How can an antibody grip a strand-rich surface where hydrophobic side chains lie among charged and polar ones? It has to cover the former without leaving the latter short of water or partners. The target here is a CARDB domain-containing protein from Streptomyces carminius, possibly a single domain of it.

Target sequence: MWVSVEVTNQGGESASYEIEIRVTGPEGFNATVRATTNVLAPGEQASQAHTAMDMSGAPVPERAEVSIVSVTRAPS

Starting antibody Fv: VH: EVQLVQSGPEVKKPGASIKVSCRASGYTSKYAPVTWVRQAPGQGLEWMGWIDTYEGKANSAQKFQGRVTMTTDTSTSTAYMEVRSLRSDDTAVYYCARLDQIIDPDTNPYYWGQGTLVTVSS VL: DIVMTQSPLSLPVTLGQPASISCRSSRGLPDTNGYIGLNWFQQRPGQSPRRLIHNVSNRDSGVPDRFSGSGSRTDFTLKISRVEAEDVGVYYCMQMQHFPPTFGQGTKVEIK

In silico complex, binder last:
Amino acid sequence: MWVSVEVTNQGGESASYEIEIRVTGPEGFNATVRATTNVLAPGEQASQAHTAMDMSGAPVPERAEVSIVSVTRAPS
Amino acid sequence: EVQLVQSGPEVKKPGASIKVSCRASGYTSKYAPVTWVRQAPGQGLEWMGWIDTYEGKANSAQKFQGRVTMTTDTSTSTAYMEVRSLRSDDTAVYYCARLDQIIDPDTNPYYWGQGTLVTVSS
Amino acid sequence: DIVMTQSPLSLPVTLGQPASISCRSSRGLPDTNGYIGLNWFQQRPGQSPRRLIHNVSNRDSGVPDRFSGSGSRTDFTLKISRVEAEDVGVYYCMQMQHFPPTFGQGTKVEIK
Repeated sequence: MWVSVEVTNQGGESASYEIEIRVTGPEGFNATVRATTNVLAPGEQASQAHTAMDMSGAPVPERAEVSIVSVTRAPS
Repeated sequence: EVQLVQSGPEVKKPGASIKVSCRASGYTSKYAPVTWVRQAPGQGLEWMGWIDTYEGKANSAQKFQGRVTMTTDTSTSTAYMEVRSLRSDDTAVYYCARLDQIIDPDTNPYYWGQGTLVTVSS
Repeated sequence: DIVMTQSPLSLPVTLGQPASISCRSSRGLPDTNGYIGLNWFQQRPGQSPRRLIHNVSNRDSGVPDRFSGSGSRTDFTLKISRVEAEDVGVYYCMQMQHFPPTFGQGTKVEIK
């Protein structure tokens, strides 16, 4: 399952970002995607796509829910 | 540039264990799962299992459950895969790989380790 | 487990000619939110595998445009429009839509 992530550094310092994303579906599908960016200059944007796969082996749904669990910013 | 560097080749007797290491260098993402794949001589690729390097959660193909343990050490960016109770048909090249990231090669490229030959012979 | 069946298993080709490799899954690989976990890998002689194609038809960065993928549900195809000497090796499809991920048997491409 694809998870598309877009990150924009809206701060005044260069920073990298770590985003934790939960993907859930019926029949127990539950996957965590952790996306990290390179250092982004102020105003710079990164776009990524990740594969979400349930580590427990639950069936892959036709539709899944995607939610952001956390965003961590590391200034540099 | 990111590299996955695996431990060197080993020769083992039946009944022994092997622990293969896979260290990420040049890139420090601790969040991509590490996948383990093996290839017996002259044969195709066989998926063994994978481990989430953040939480250390792992799963494996049913044929390996009970014999294979996968772990990580995030302080050294190293994943480990151990096969216990080795048999001669476990002779293979064992690969680690990061196969889960797709679209931003400049930020998160996908790599295979160089492979580790494990020979099991009496 | 899902069985991935490749055809042919051996594919001798003339330089400059097209090549086509089929991969069939024992169960349908449904599209989930725009994703089908069907990938293609190349393994050159003496080297580790590398991914060529993900999500059925998406070329990985640095993969020449002579490689293309297509298909849906159970039937998938990798095509090389004009085979070059560097394309010699074994090609594998892999599904990762359903646990556990599984590889096809491989197709050995050789120059005749």

Antibody residues are marked HC (heavy chain) or LC (light chain) and numbered sequentially along each chain; unmarked residues are the target's. All structures and outcomes are computed, so real binding may differ. Each variant is compared with the baseline, the best design up to that point.

HC T107, in CDR-H3, rests against target T37 and N38. Does HC T107P bring a gain, a loss or no change? A predicted gain, so it enters the baseline. The proline makes no steady contact, and HC D52 and HC E55 lose their salt bridges to R34, although HC D100 now packs against T51. The contacts hardly explain the gain; proline may stiffen the loop helpfully.

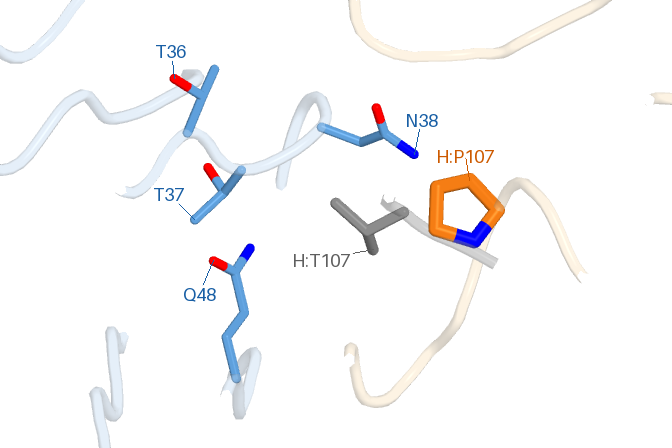
HC T107P near target T37 and N38, with the old side chain gray, the new one orange and target residues blue. Throughout, dashed lines are the polar contacts of just the one model drawn; the text counts only contacts that most of the models share.

HC Y54 in CDR-H2 leans on R34, and LC T32 in CDR-L1 hydrogen-bonds to the P61 backbone. Would you keep or drop a variant with HC Y54D and LC T32N? Drop it; predicted binding suffers. The aspartate forms a salt bridge with R34, but the asparagine bonds to the V60 backbone instead, and LC N33 loses M1 and A64. Either mutation could be responsible.

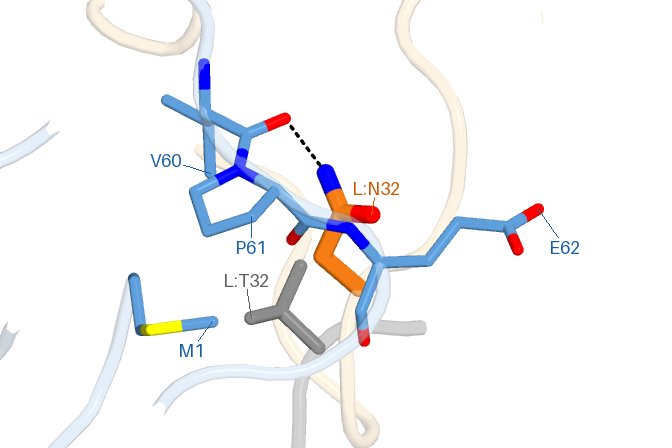
LC T32N with target M1, V60, P61 and E62.

LC Y35 in CDR-L1 packs against W2, while LC Q97 in CDR-L3 grazes V60. True or false: LC Y35I with LC Q97Y would favor binding? False; predicted binding is much worse, and no reliable pose emerges. Losing an aromatic partner for W2 or crowding V60 could each be the cause.

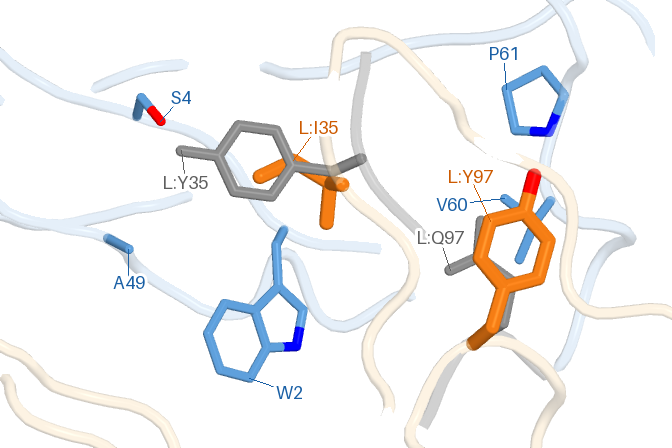
LC Y35I and LC Q97Y with target W2, S4, A49 and V60.

Is HC Y54R, alone replacing the ring that lies against R34, good or bad for binding? Very bad, by prediction, with no dependable pose. The mutation probably sacrifices ring packing while setting one positive charge against another.

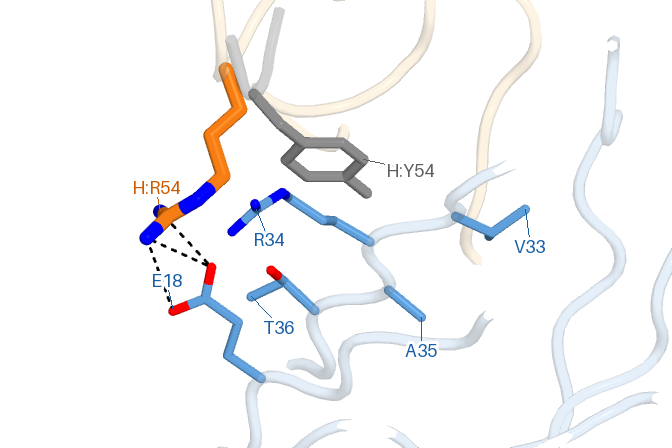
HC Y54R with target E18, R34 and T36.

HC I103 in CDR-H3 contacts Q48. Gain, loss or no change from HC I103E? A predicted loss. Glutamate only brushes S47 and Q48, and HC D100 loses its hold on T51. A charge that prefers water is likely a poor substitute for hydrophobic packing here.

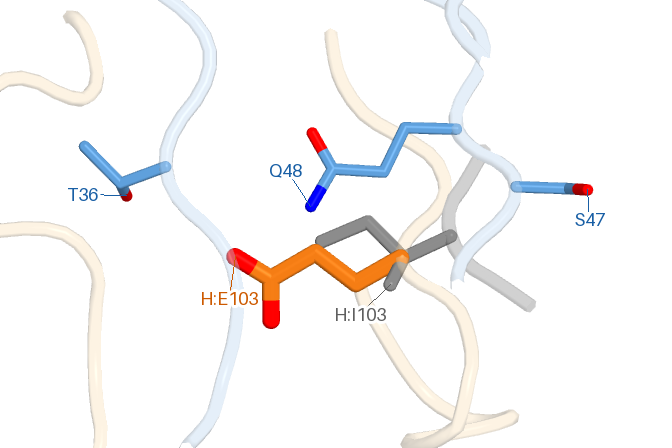
HC I103E with target T36, S47 and Q48.

In CDR-H2, HC Y54 covers R34 and HC N59 hydrogen-bonds to the M55 backbone. Would you keep or drop HC Y54H with HC N59D? Drop it; predicted binding falls sharply and the pose is uncertain. Histidine offers a smaller ring and aspartate lacks the amide's hydrogen-bond donor, but their effects cannot be separated.

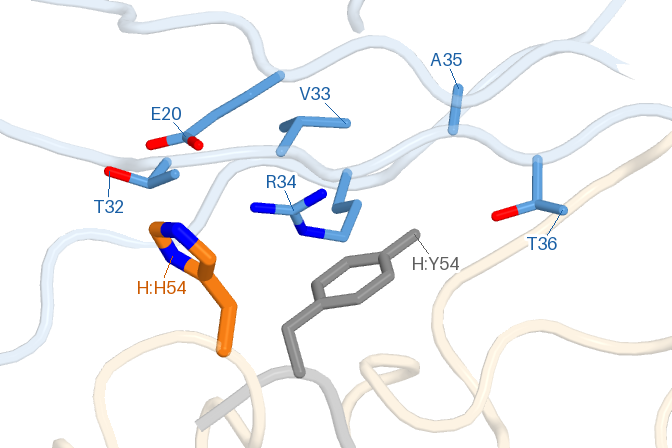
HC Y54H with target E20, R34 and T36.

HC P33 in CDR-H1 has no steady contact, while LC N33 in CDR-L1 touches M1 and bonds to the A64 backbone. True or false: HC P33I with LC N33L would favor binding? True in the model, and both carry forward. The pose shifts: leucine settles against W2, V3 and V66, while isoleucine still lacks a steady partner. HC K30 gains a salt bridge to E18, and HC D100 lets go of T51. Covering the hydrophobic patch plausibly helps, though neither mutation is tested alone.

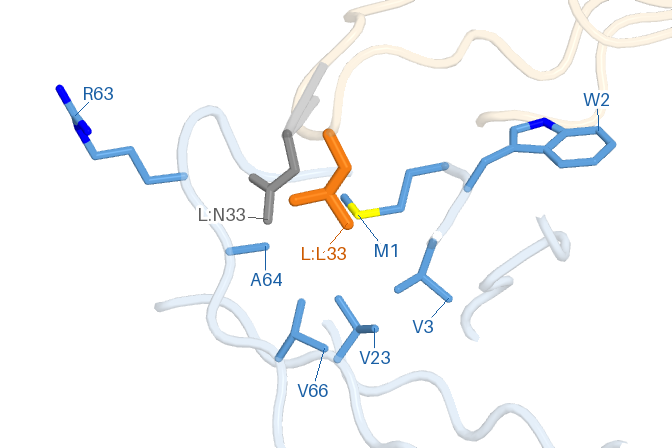
LC N33L with target M1, W2, V3, A64 and V66.

HC Y31 in CDR-H1 hydrogen-bonds to E18 and lies across E18, R34, A35 and T36; HC D52 in CDR-H2 again pairs with R34. Is HC Y31H with HC D52E good or bad for binding? Bad, as modelled. Histidine keeps the E18 bond but misses T36, and glutamate trades the salt bridge for contact with M55. Ring size and the acid's reach may both matter.

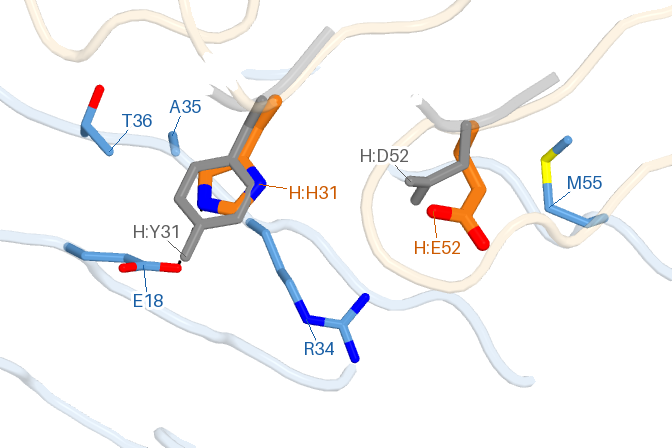
HC Y31H and HC D52E with target E18, R34, T36 and M55.

HC P105 in CDR-H3 skims A46, S47 and Q48, while LC T32 contacts M1, E62 and R63 and bonds to the P61 backbone. Gain, loss or no change from HC P105R with LC T32N? A computed loss. Arginine finds little to hold, asparagine packs only against V60, and LC L33 leaves V3 and V66. Both variants carrying LC T32N lose the P61 bond, suggesting that threonine positions this loop, though each includes a second mutation.

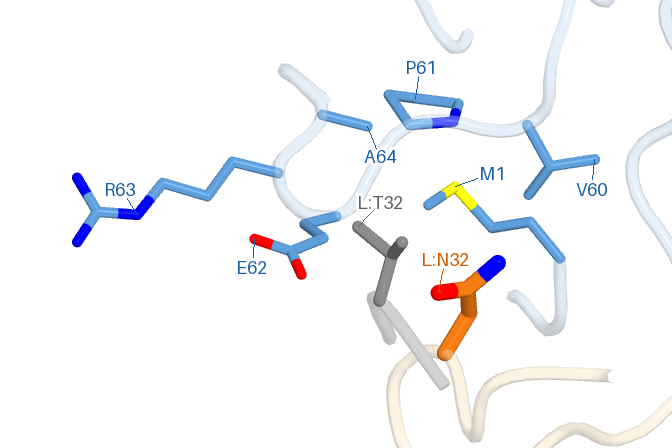
LC T32N with target M1, V60, P61, E62 and R63.

HC Y31 bonds to E18 and covers R34 through T36, and HC E55 in CDR-H2 forms a salt bridge with R34. Would you keep or drop HC Y31F with HC E55D? Keep it; predicted binding improves, and both join the baseline. Phenylalanine retains the packing without the hydrogen bond, and aspartate retains the salt bridge. HC Q101 adds a bond to H50. The tyrosine hydroxyl appears dispensable, but the credit belongs to the pair.

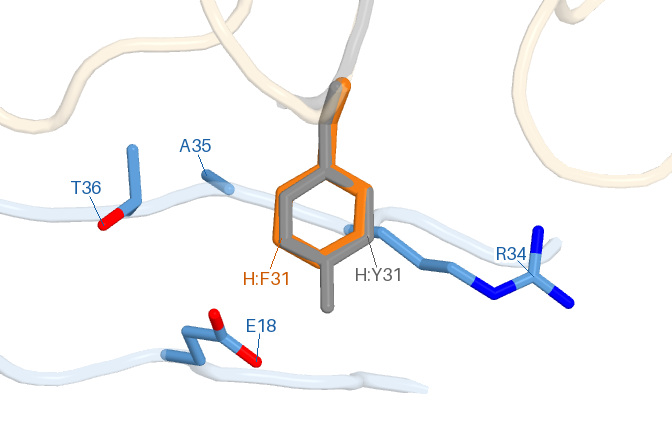
HC Y31F with target E18, R34, A35 and T36.

HC L99 in CDR-H3 makes no steady contact with the target. True or false: HC L99D would favor binding? True, by a large predicted margin, and it carries forward. Aspartate hydrogen-bonds to T51, HC I33 now packs against T51 and M53, and HC D52 reaches M53, although HC W50 and HC N59 release M55. Giving the T51 hydroxyl a partner probably helps seat the neighboring residues.

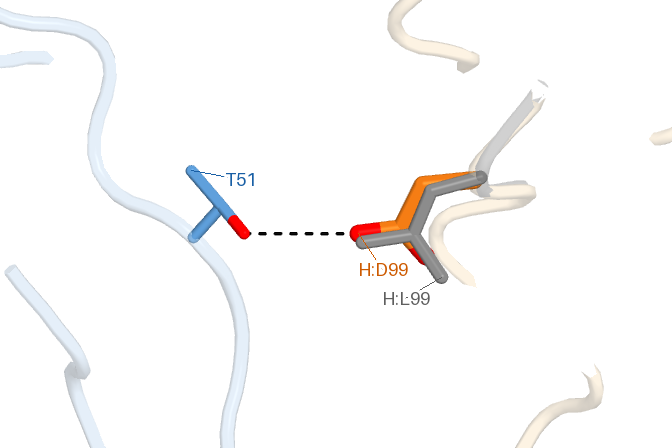
HC L99D with target T51.

LC H98 in CDR-L3 rests on V60. Is LC H98E good or bad for binding? Very bad, according to the prediction. Glutamate scarcely reaches V60, LC T32 loses E62 and R63, and the bond from HC D99 to T51 disappears. A carboxylate likely suits valine's nonpolar surface poorly, and the disturbance seems to spread.

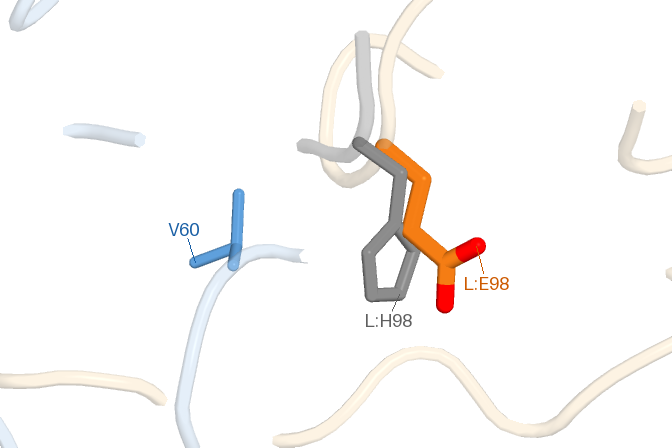
LC H98E with target V60.

HC N59 now only grazes D54, while LC T32 bonds to the P61 backbone and contacts M1 and E62 through A64. Gain, loss or no change from HC N59Y with LC T32I? A large predicted loss, leaving no trustworthy pose. Isoleucine has no hydroxyl to offer P61, and tyrosine may be too bulky; either could be at fault.

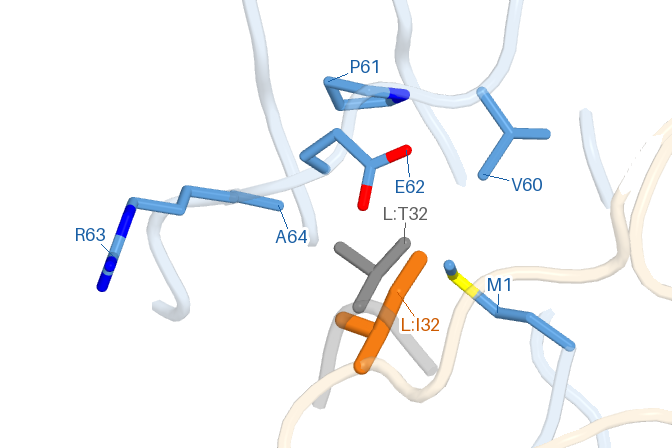
LC T32I laid onto the earlier design's pose, with target M1, P61, E62, R63 and A64.

HC P105 now sits against A46. Would you keep or drop HC P105F? Drop it; expected binding is far worse, and the antibody cannot be placed with confidence. As may be true of arginine earlier, a large side chain could crowd this spot or remove a backbone constraint that proline supplies.

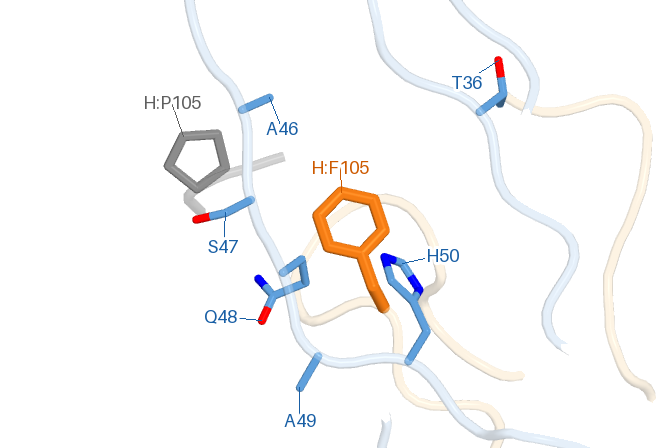
HC P105F laid onto the earlier design's pose, with target A46, S47 and Q48.

HC W50 in CDR-H2 covers T51 and M53; LC M96 in CDR-L3 packs against M1, W2 and T51 and shares a backbone hydrogen bond with M1. True or false: HC W50S with LC M96F would favor binding? False; it is predicted to weaken binding. Phenylalanine preserves methionine's contacts, but serine barely reaches M53 and M55, and HC I33 and HC D52 also lose M53. The missing tryptophan is the likelier cause, though it is not tested alone.

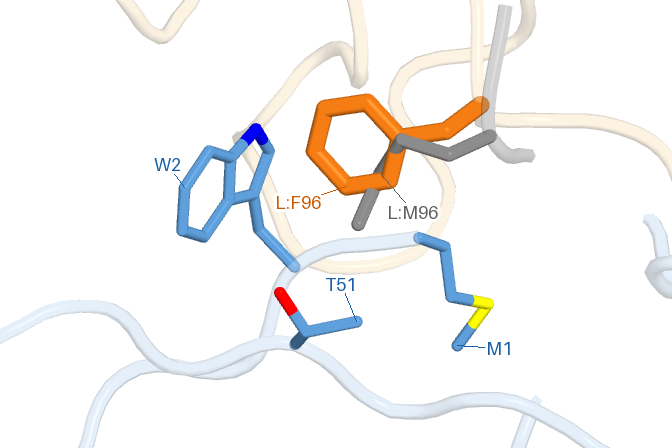
LC M96F with target M1, W2 and T51.

HC I33 packs against T51 and M53. Is HC I33V good or bad for binding? Bad, the model predicts. Valine keeps M53 but loses T51, suggesting that isoleucine's extra carbon is needed to span both.

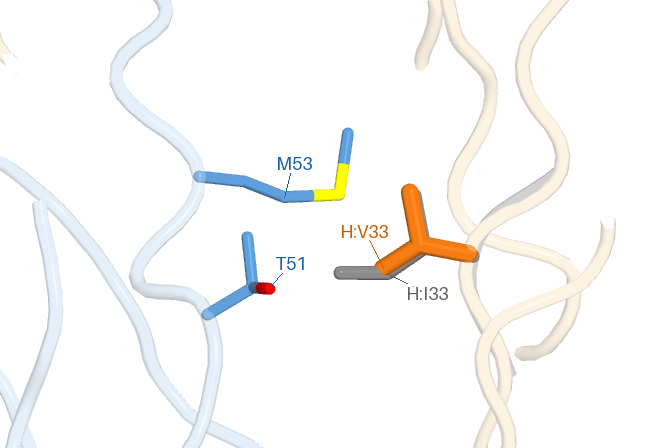
HC I33V with target T51 and M53.

The best design overall carries HC Y31F, HC P33I, HC E55D, HC L99D, HC T107P and LC N33L. It is predicted to bind far better than the starting antibody, with a confidently modelled interface.

Its sequence: VH: EVQLVQSGPEVKKPGASIKVSCRASGYTSKFAIVTWVRQAPGQGLEWMGWIDTYDGKANSAQKFQGRVTMTTDTSTSTAYMEVRSLRSDDTAVYYCARDDQIIDPDPNPYYWGQGTLVTVSS VL: DIVMTQSPLSLPVTLGQPASISCRSSRGLPDTLGYIGLNWFQQRPGQSPRRLIHNVSNRDSGVPDRFSGSGSRTDFTLKISRVEAEDVGVYYCMQMQHFPPTFGQGTKVEIK

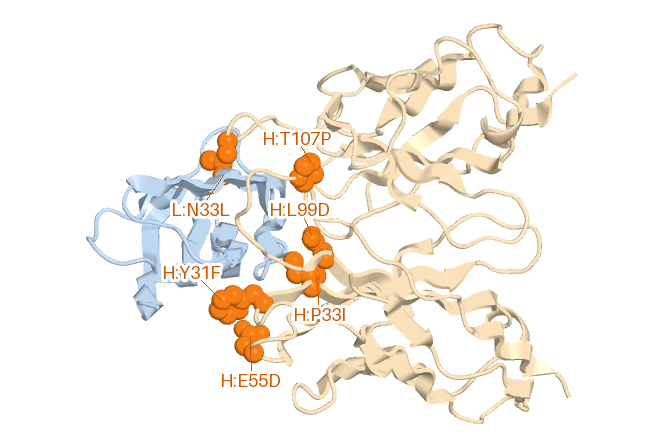
The whole final complex, with the target pale blue, the binder pale orange and side chains that differ from the start as orange spheres.

What, then, does this target want? Around T51 and M53, the predictions favor a hydrogen-bond acceptor at HC D99, supported by the hydrophobic bulk of HC I33 and HC W50. Around R34, they favor aromatic rings at HC F31 and HC Y54 and short acids at HC D52 and HC D55, with HC K30 pairing with E18. In CDR-H3, they favor hydrophobic HC I103, which ends up spanning V5, A35 through T37, A46, S47 and H50, along with prolines at HC 105 and HC 107.

On the light chain, the favored design sets LC L33 against V3, V23 and V66, LC Y35 and LC M96 against W2, and LC H98 against V60, while small, polar LC T32 bonds to the P61 backbone. Several of these preferences rest on paired mutations and are less certain. The single mutations argue against arginine at HC 54, glutamate at HC 103 or LC 98, a bulky ring at HC 105, and a shorter side chain at HC 33.